Mutating an antibody against a metal-sulfur cluster assembly factor

The target is a metal-sulfur cluster assembly factor from Ignavibacteriota.

Target sequence: MLTPEQITTLLRNVIDPEIGVNIVDLGLVYGVEVSESEIKITMTLTTPGCPMHDSIITWTENIIKKYAPDGNVMINLVWEPAWSPARIVPSVREELGI

Starting antibody Fv, with the heavy chain (HC) and light chain (LC) each numbered sequentially: VH: QVQLQESGPGLVKPSETLSLTCTVSGGLVSKIGTFWGWIRQPPGKGLEWIGSINSSGITNYNPSLKSRVTISVDTSKNQFSLKMNSMTAADTAVYYCARKGFKVDDEDGKFSFSLLDYWGQGTLVTVSS VL: QSALTQPPSVSGAPGQRVAISCTGSSANIGDGKYVHWYQQLPRTAPKLLIYGKNKRASGVPDRFSGSQSGTSASLVITGLQPEDEADYFCQSSDSESQAIVFGTGTKVTVL

Predicted structure:
Amino acid sequence: MLTPEQITTLLRNVIDPEIGVNIVDLGLVYGVEVSESEIKITMTLTTPGCPMHDSIITWTENIIKKYAPDGNVMINLVWEPAWSPARIVPSVREELGI
Amino acid sequence: QVQLQESGPGLVKPSETLSLTCTVSGGLVSKIGTFWGWIRQPPGKGLEWIGSINSSGITNYNPSLKSRVTISVDTSKNQFSLKMNSMTAADTAVYYCARKGFKVDDEDGKFSFSLLDYWGQGTLVTVSS
Amino acid sequence: QSALTQPPSVSGAPGQRVAISCTGSSANIGDGKYVHWYQQLPRTAPKLLIYGKNKRASGVPDRFSGSQSGTSASLVITGLQPEDEADYFCQSSDSESQAIVFGTGTKVTVL
């Protein structure tokens, strides 16, 4: 069974195609919960209503399924609290110039 | 200031491959959050997106051109390039390289993505026998 | 690949107001994609004029303004000047492919 920390490391492979930065460093992952049979990812996105939502969500599901095939993956996409640039990891925010 | 300069041949024969290079100065092609793009403009006509790449290899191509186009980046030379196969007279145009980036509004924190804030001067490519 | 529709030309006398429409669809502007605007002076590269529907790029005079609603956007030039004579292009992104989509272009003529 993968730990929340190991799952978070996997999620660094999921890239927001508009920024080119992984979803963890962008602060898009609000939570990772692991139970006996379920892996729940609570996350948001930078732009509501974008069709790329499906691609990012599918990528997230697939990478977790690859390394935790016995877990049921649940993506809990939320819009509250609203995402903002302040959630970006500080060193990445500096490199982005924001 | 970031500056971009296109280079390559101005004349290409029909059916041959166009190869253009864009040299970046005043910034790095490897800068995170930044994409490097190509646009073309036939004489007297509008702008057409060709595609973009970032230093990690994430690409975006105009679907109508995708089968003929390859964009690549060379971080050691601080350059990115366009190859377009099977050129025809319809491909005669001024070709621009540009930086595709984003801006953040200081007051509301909202992002504006996919803006082209720096452009090269353009290079005319003529397809003629 | 659908272009965004702009009028081919608009004209005005110095000091007048002109507006340029940019019409898209639910697959781009109508899907919440911001519209950007570029000015292309004769024989030069385009330059960013308006971004994020209504923000002026650095150095752009305040007589240029933008707006966006529904599936359309508009660029307005008030106090028209001779140096504003140029081609103007709107730009959005296609929701499915994420590829940049330009408008058909509008030539502004100062009478």

All structures here are modeled, so every effect on binding is a prediction rather than a measurement.

The first mutant combines HC T34->S, HC G109->S and HC F111->Y. HC T34 has no steady contact with the target, HC G109 grazes target P85, and HC F111 rests against target W83 and P85. Predicted binding is reduced, and the starting design remains the running best. HC S109 now meets target P85, HC Y111 lies against target I19 and W83, and HC S34 still has no steady partner. Nearby, HC F35 loses target G20. The tyrosine hydroxyl may be unwelcome among nonpolar neighbors, but no single mutation can be blamed.

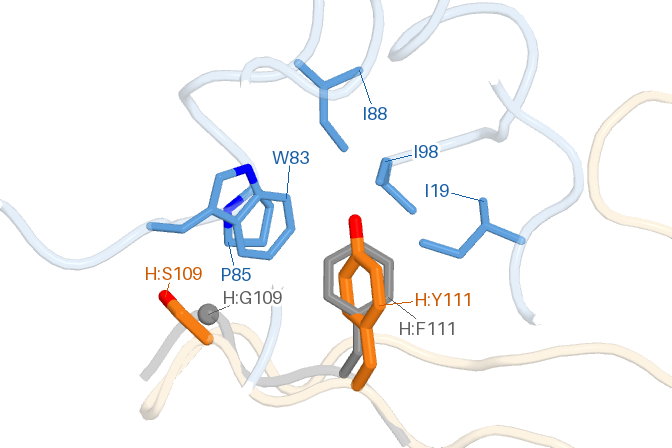
HC F111->Y and HC G109->S near target I19, W83 and P85, with old side chains in gray, new ones in orange and target residues in blue. In every panel, a dashed line is a polar contact in that particular model; the text counts only contacts that most of the models share.

Next comes HC I32->L, in CDR-H1, where the isoleucine sits against E95 and L96 on a target helix. Predicted binding is improved, making this the running best. The leucine keeps both contacts and also reaches target V21, although HC F35 loses target G20 and HC I58 loosens from target I15. Leucine is the same size as isoleucine but branches farther from the backbone, a shape that probably suits this patch better.

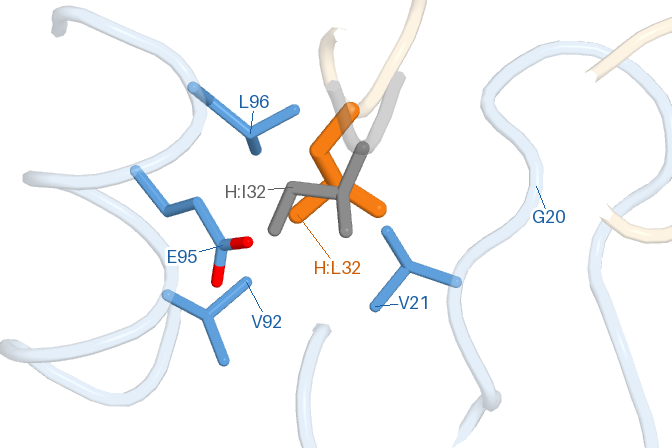
HC I32->L beside target V21, E95 and L96.

At the same position, HC L32->F puts an aromatic ring where the leucine touches target V21, E95 and L96. The result is a large reduction in predicted binding, so leucine stays. The phenylalanine keeps those neighbors and adds target V92, so the contacts alone do not explain the loss. The ring may be too bulky to sit comfortably against the helix.

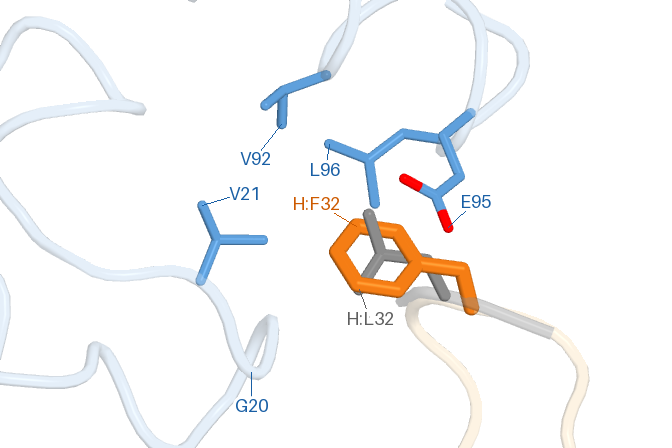
HC L32->F among target V21, V92, E95 and L96.

HC F35->L replaces a CDR-H1 ring that lies on target loop residues E18 and I19. Predicted binding is reduced, and the mutation is dropped. The leucine holds only target E18, and the antibody shifts: HC K100 gains a salt bridge to target E18, HC I58 meets target I15 and LC Q98 hydrogen bonds to target S55, while HC F111 loses target I98. These gains apparently do not make up for the ring's broader coverage of the loop.

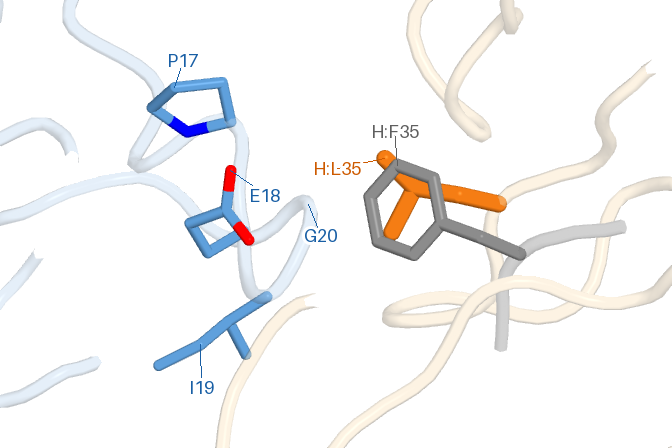
HC F35->L at the target loop from P17 to G20.

The next mutant carries HC I58->T, HC F113->W and HC S114->L. In the running best, HC I58 brushes target I15 and G20, HC F113 presses on target E18 and I19, and HC S114 just reaches target E18. Predicted binding is sharply reduced, and none of the mutations is kept. The modeled complex is too uncertain to show new contacts. Enlarging adjacent residues beside target E18 could cause crowding, though the change at HC 58 may also matter.

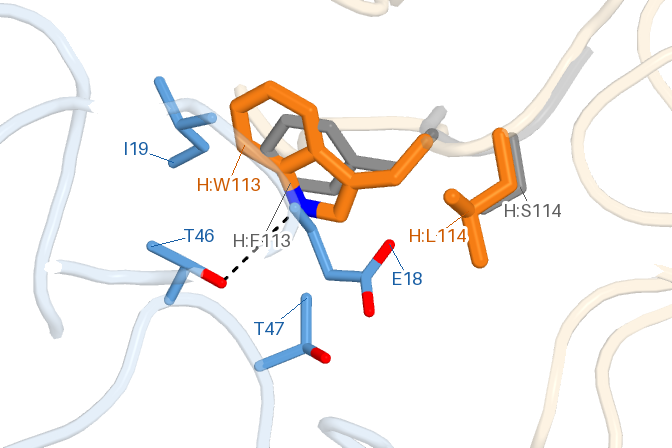
HC F113->W and HC S114->L with target E18, I19, T46 and T47.

Another combination joins HC G33->R, HC G109->R and HC F111->L. HC G33 lightly touches target I19 and L96, HC G109 skims target P85, and HC F111 nestles among target I19, W83, P85 and I98. Together they greatly reduce predicted binding, leaving the running best as it is. No reliable binding arrangement emerges. Long, charged side chains are plausibly a poor match for this nonpolar surface, but their effect cannot be separated from the loss of the ring.

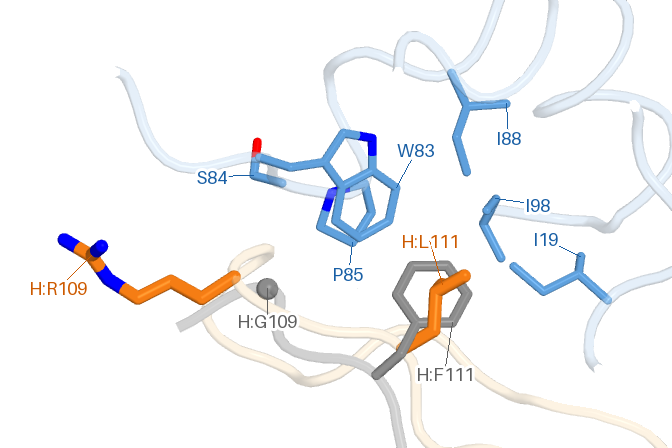
HC F111->L and HC G109->R near target I19, W83, P85 and I98.

HC G33->Y, on its own, changes the glycine that sits just within reach of target I19 and L96. Predicted binding is strongly reduced, and glycine is retained. The antibody cannot be placed with confidence, so any explanation is tentative. Both mutants with a large residue here fare badly, suggesting that space is tight or that the loop needs glycine's backbone freedom.

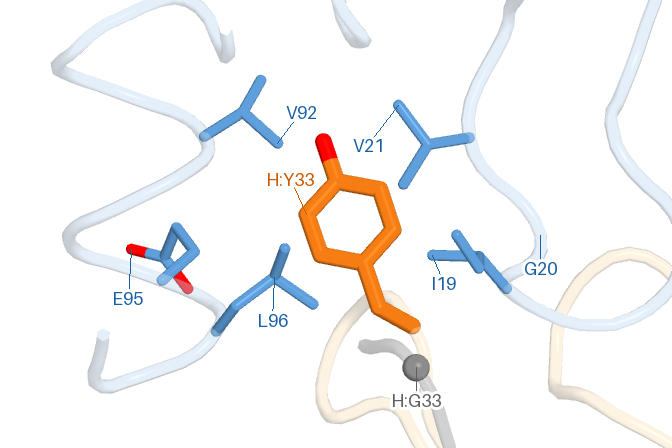
HC G33->Y with target I19, G20, V21 and L96.

In CDR-H3, HC V104->F enlarges a side chain that leans on target I98. This mutant improves predicted binding and becomes the running best, with HC L32 carried along. The ring spans target I98 and P85. Elsewhere, HC I58 gains target I15 and P17 and HC F111 gains target T46, while HC F102 lets go of target L96 and I98. The likely benefit is that phenylalanine covers nonpolar surface beyond the reach of valine.

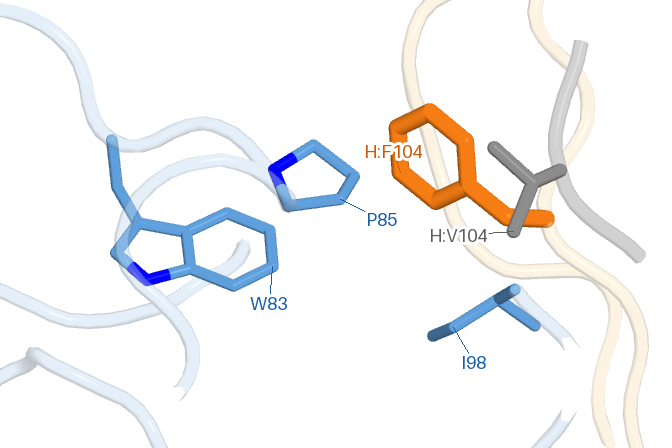
HC V104->F beside target W83, P85 and I98.

Close by, HC F102->L alters a residue that now rests on target I19. Predicted binding is reduced by a wide margin, so the phenylalanine stays. The leucine still touches target I19, and LC S95 picks up target P51, which leaves the drop unexplained by contacts. The ring might help hold CDR-H3 in shape.

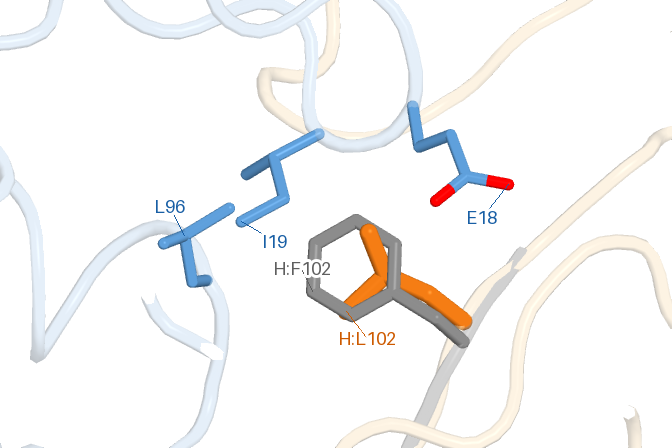
HC F102->L near target E18, I19 and L96.

HC F111->L now appears alone, replacing a ring surrounded by target I19, T46, W83 and I98. It reduces predicted binding and is not kept. The leucine retains target T46 and W83 but misses I19 and I98. As the antibody shifts, HC F102 regains target L96 and I98 and HC S114 hydrogen bonds to target E18, while HC K31 loses its hydrogen bond to the backbone of target E95 and HC I58 leaves target P17. Leucine seems too small to fill the site.

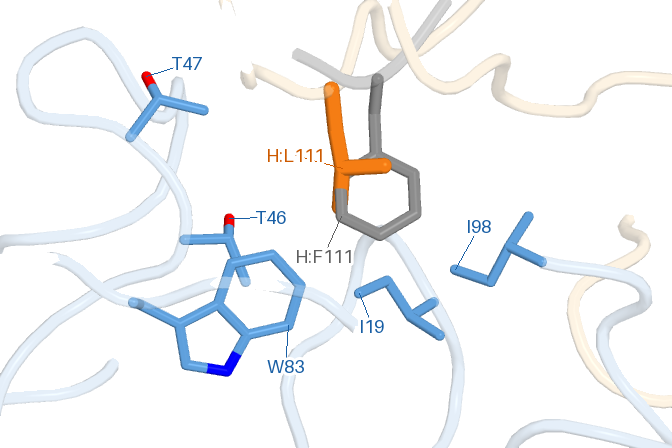
HC F111->L among target I19, T46, W83 and I98.

HC F111->V places valine in that same site, where the phenylalanine contacts target I19, T46, W83 and I98. Here predicted binding is severely reduced, and the running best stands. Valine makes only glancing contact with target W83, although HC F102 gains target L96 and HC S114 again bonds to target E18. The decline from phenylalanine to leucine to valine supports the idea that this position needs hydrophobic bulk.

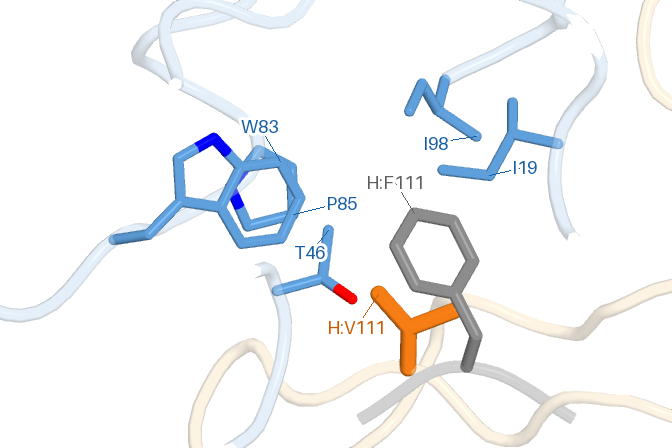
HC F111->V with target I19, T46, W83 and I98.

In CDR-L3, LC Q98->N shortens a side chain that only brushes target E18 and M52. Predicted binding is essentially unchanged, so the mutation is not adopted. Asparagine sits more closely against both target residues, but a similar amide in closer contact seems to offer little.

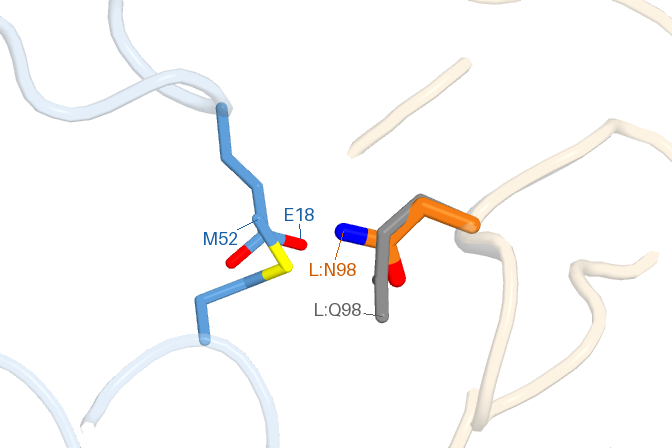
LC Q98->N next to target E18 and M52.

A mutant spanning both chains brings together HC T34->V, LC Y34->F and LC Q98->K. Neither HC T34 nor LC Y34 touches the target steadily, and LC Q98 has only its light contact with target E18 and M52. Predicted binding is improved, and all three mutations enter the running best. LC K98 hydrogen bonds to the backbone of target P51 and lies along target M52, while HC V34 and LC F34 still lack steady contacts.

The antibody also settles differently. HC K100 forms a salt bridge with target E18, HC F102 regains target L96, and HC F35 trades target I19 for P17. HC I58 loses target P17, and HC K31 loses its bond to the backbone of target E95. Lysine's long reach may help, but the other mutations could act by adjusting the loops, so the credit belongs to the set.

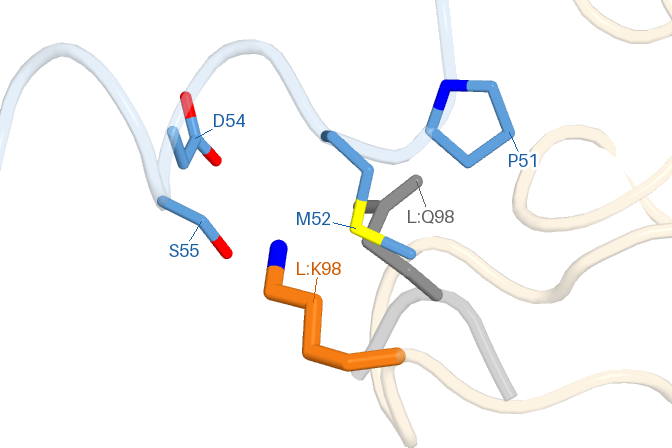
LC Q98->K near target P51, M52, D54 and S55, with the previous antibody overlaid on the new pose.

HC S114->T adds a methyl group to a serine that, in the running best, hydrogen bonds to target E18. Predicted binding is drastically reduced, and serine remains. There is no trustworthy placement from which to read contacts. Since threonine keeps the hydroxyl, extra bulk is the likelier problem, which would also fit the earlier mutant containing HC L114.

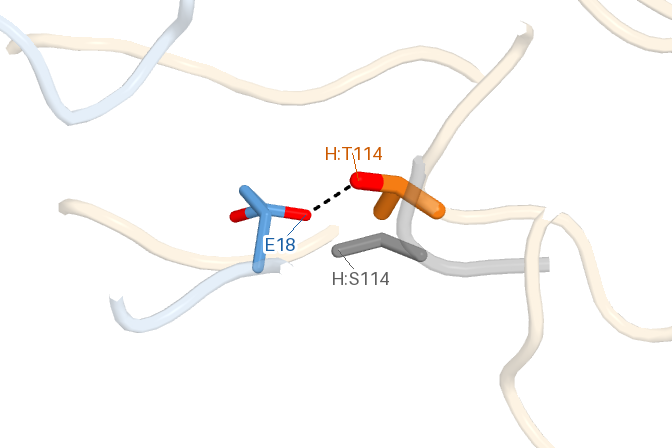
HC S114->T beside target E18.

Next door, HC F113->E swaps the ring lying on target E18 and I19 for an acid. A steep reduction in predicted binding rules it out. The glutamate touches the same residues but brings its negative charge close to that of target E18, making repulsion a likely cause. HC F35 also loses target P17, HC F102 loses target I98, and LC K33 loses a hydrogen bond to the backbone of target G49.

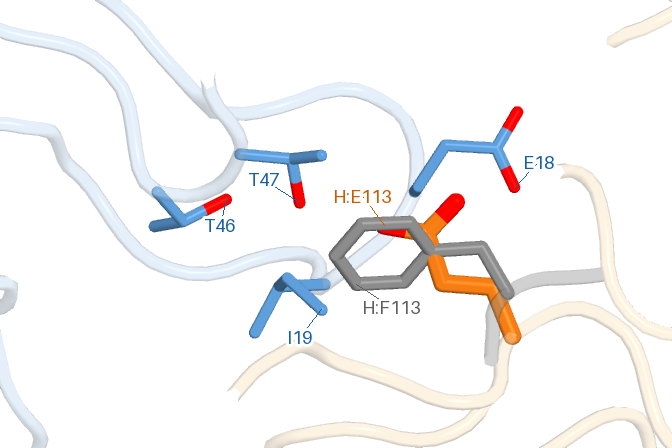
HC F113->E with target E18, I19, T46 and T47.

In CDR-H2, HC I58->V trims a side chain that touches target I15. Predicted binding stays about the same, and the running best keeps isoleucine. Valine still reaches target I15, so the extra carbon appears to matter little.

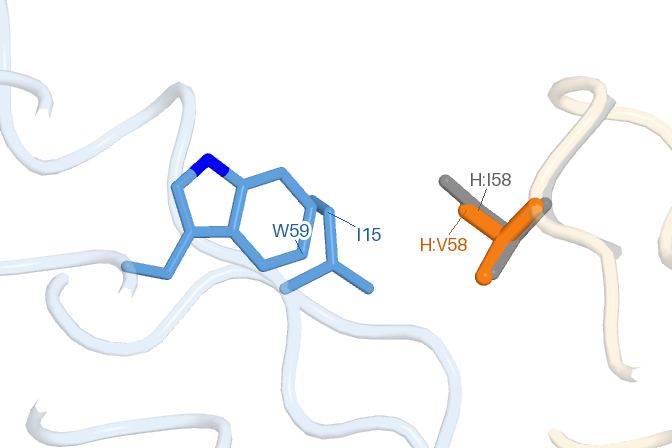
HC I58->V near target I15 and W59.

The best design overall carries HC I32->L, HC T34->V, HC V104->F, LC Y34->F and LC Q98->K. Its predicted binding is greatly improved over the start, and its interface is modeled with confidence.

Final sequence: VH: QVQLQESGPGLVKPSETLSLTCTVSGGLVSKLGVFWGWIRQPPGKGLEWIGSINSSGITNYNPSLKSRVTISVDTSKNQFSLKMNSMTAADTAVYYCARKGFKFDDEDGKFSFSLLDYWGQGTLVTVSS VL: QSALTQPPSVSGAPGQRVAISCTGSSANIGDGKFVHWYQQLPRTAPKLLIYGKNKRASGVPDRFSGSQSGTSASLVITGLQPEDEADYFCQSSDSESKAIVFGTGTKVTVL

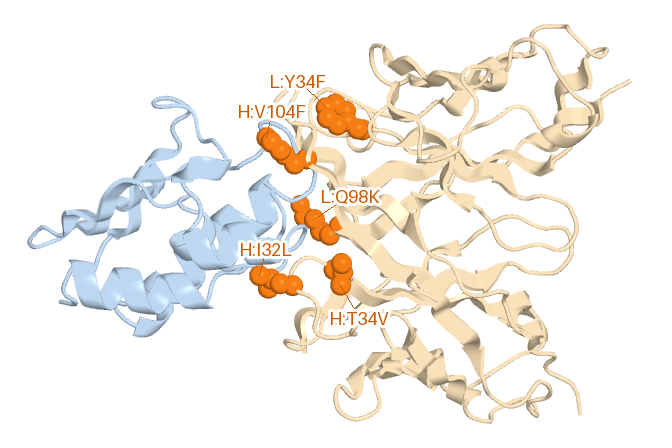
The whole final complex, with the target in pale blue, the antibody in pale orange and side chains that differ from the start as orange spheres.

Against this target, the predictions favor broad hydrophobic coverage from CDR-H3. Phenylalanines at HC 102, 104 and 111 together cover target I19, W83, P85, L96 and I98, while those at HC 35 and 113 lie on the target loop around E18. HC 32 does best with leucine against target V21, E95 and L96, and HC 58 accepts either isoleucine or valine against target I15.

The favored polar contacts center on target E18, which takes a salt bridge from HC K100 and a hydrogen bond from the small HC S114. Lysines at LC 33 and 98 bond to the target backbone at G49 and P51, though neither is tested alone. The predictions argue against shrinking the rings at HC 35, 102 and 111, putting a ring at HC 32, adding bulk at HC 33 or 114, or placing a negative charge beside target E18.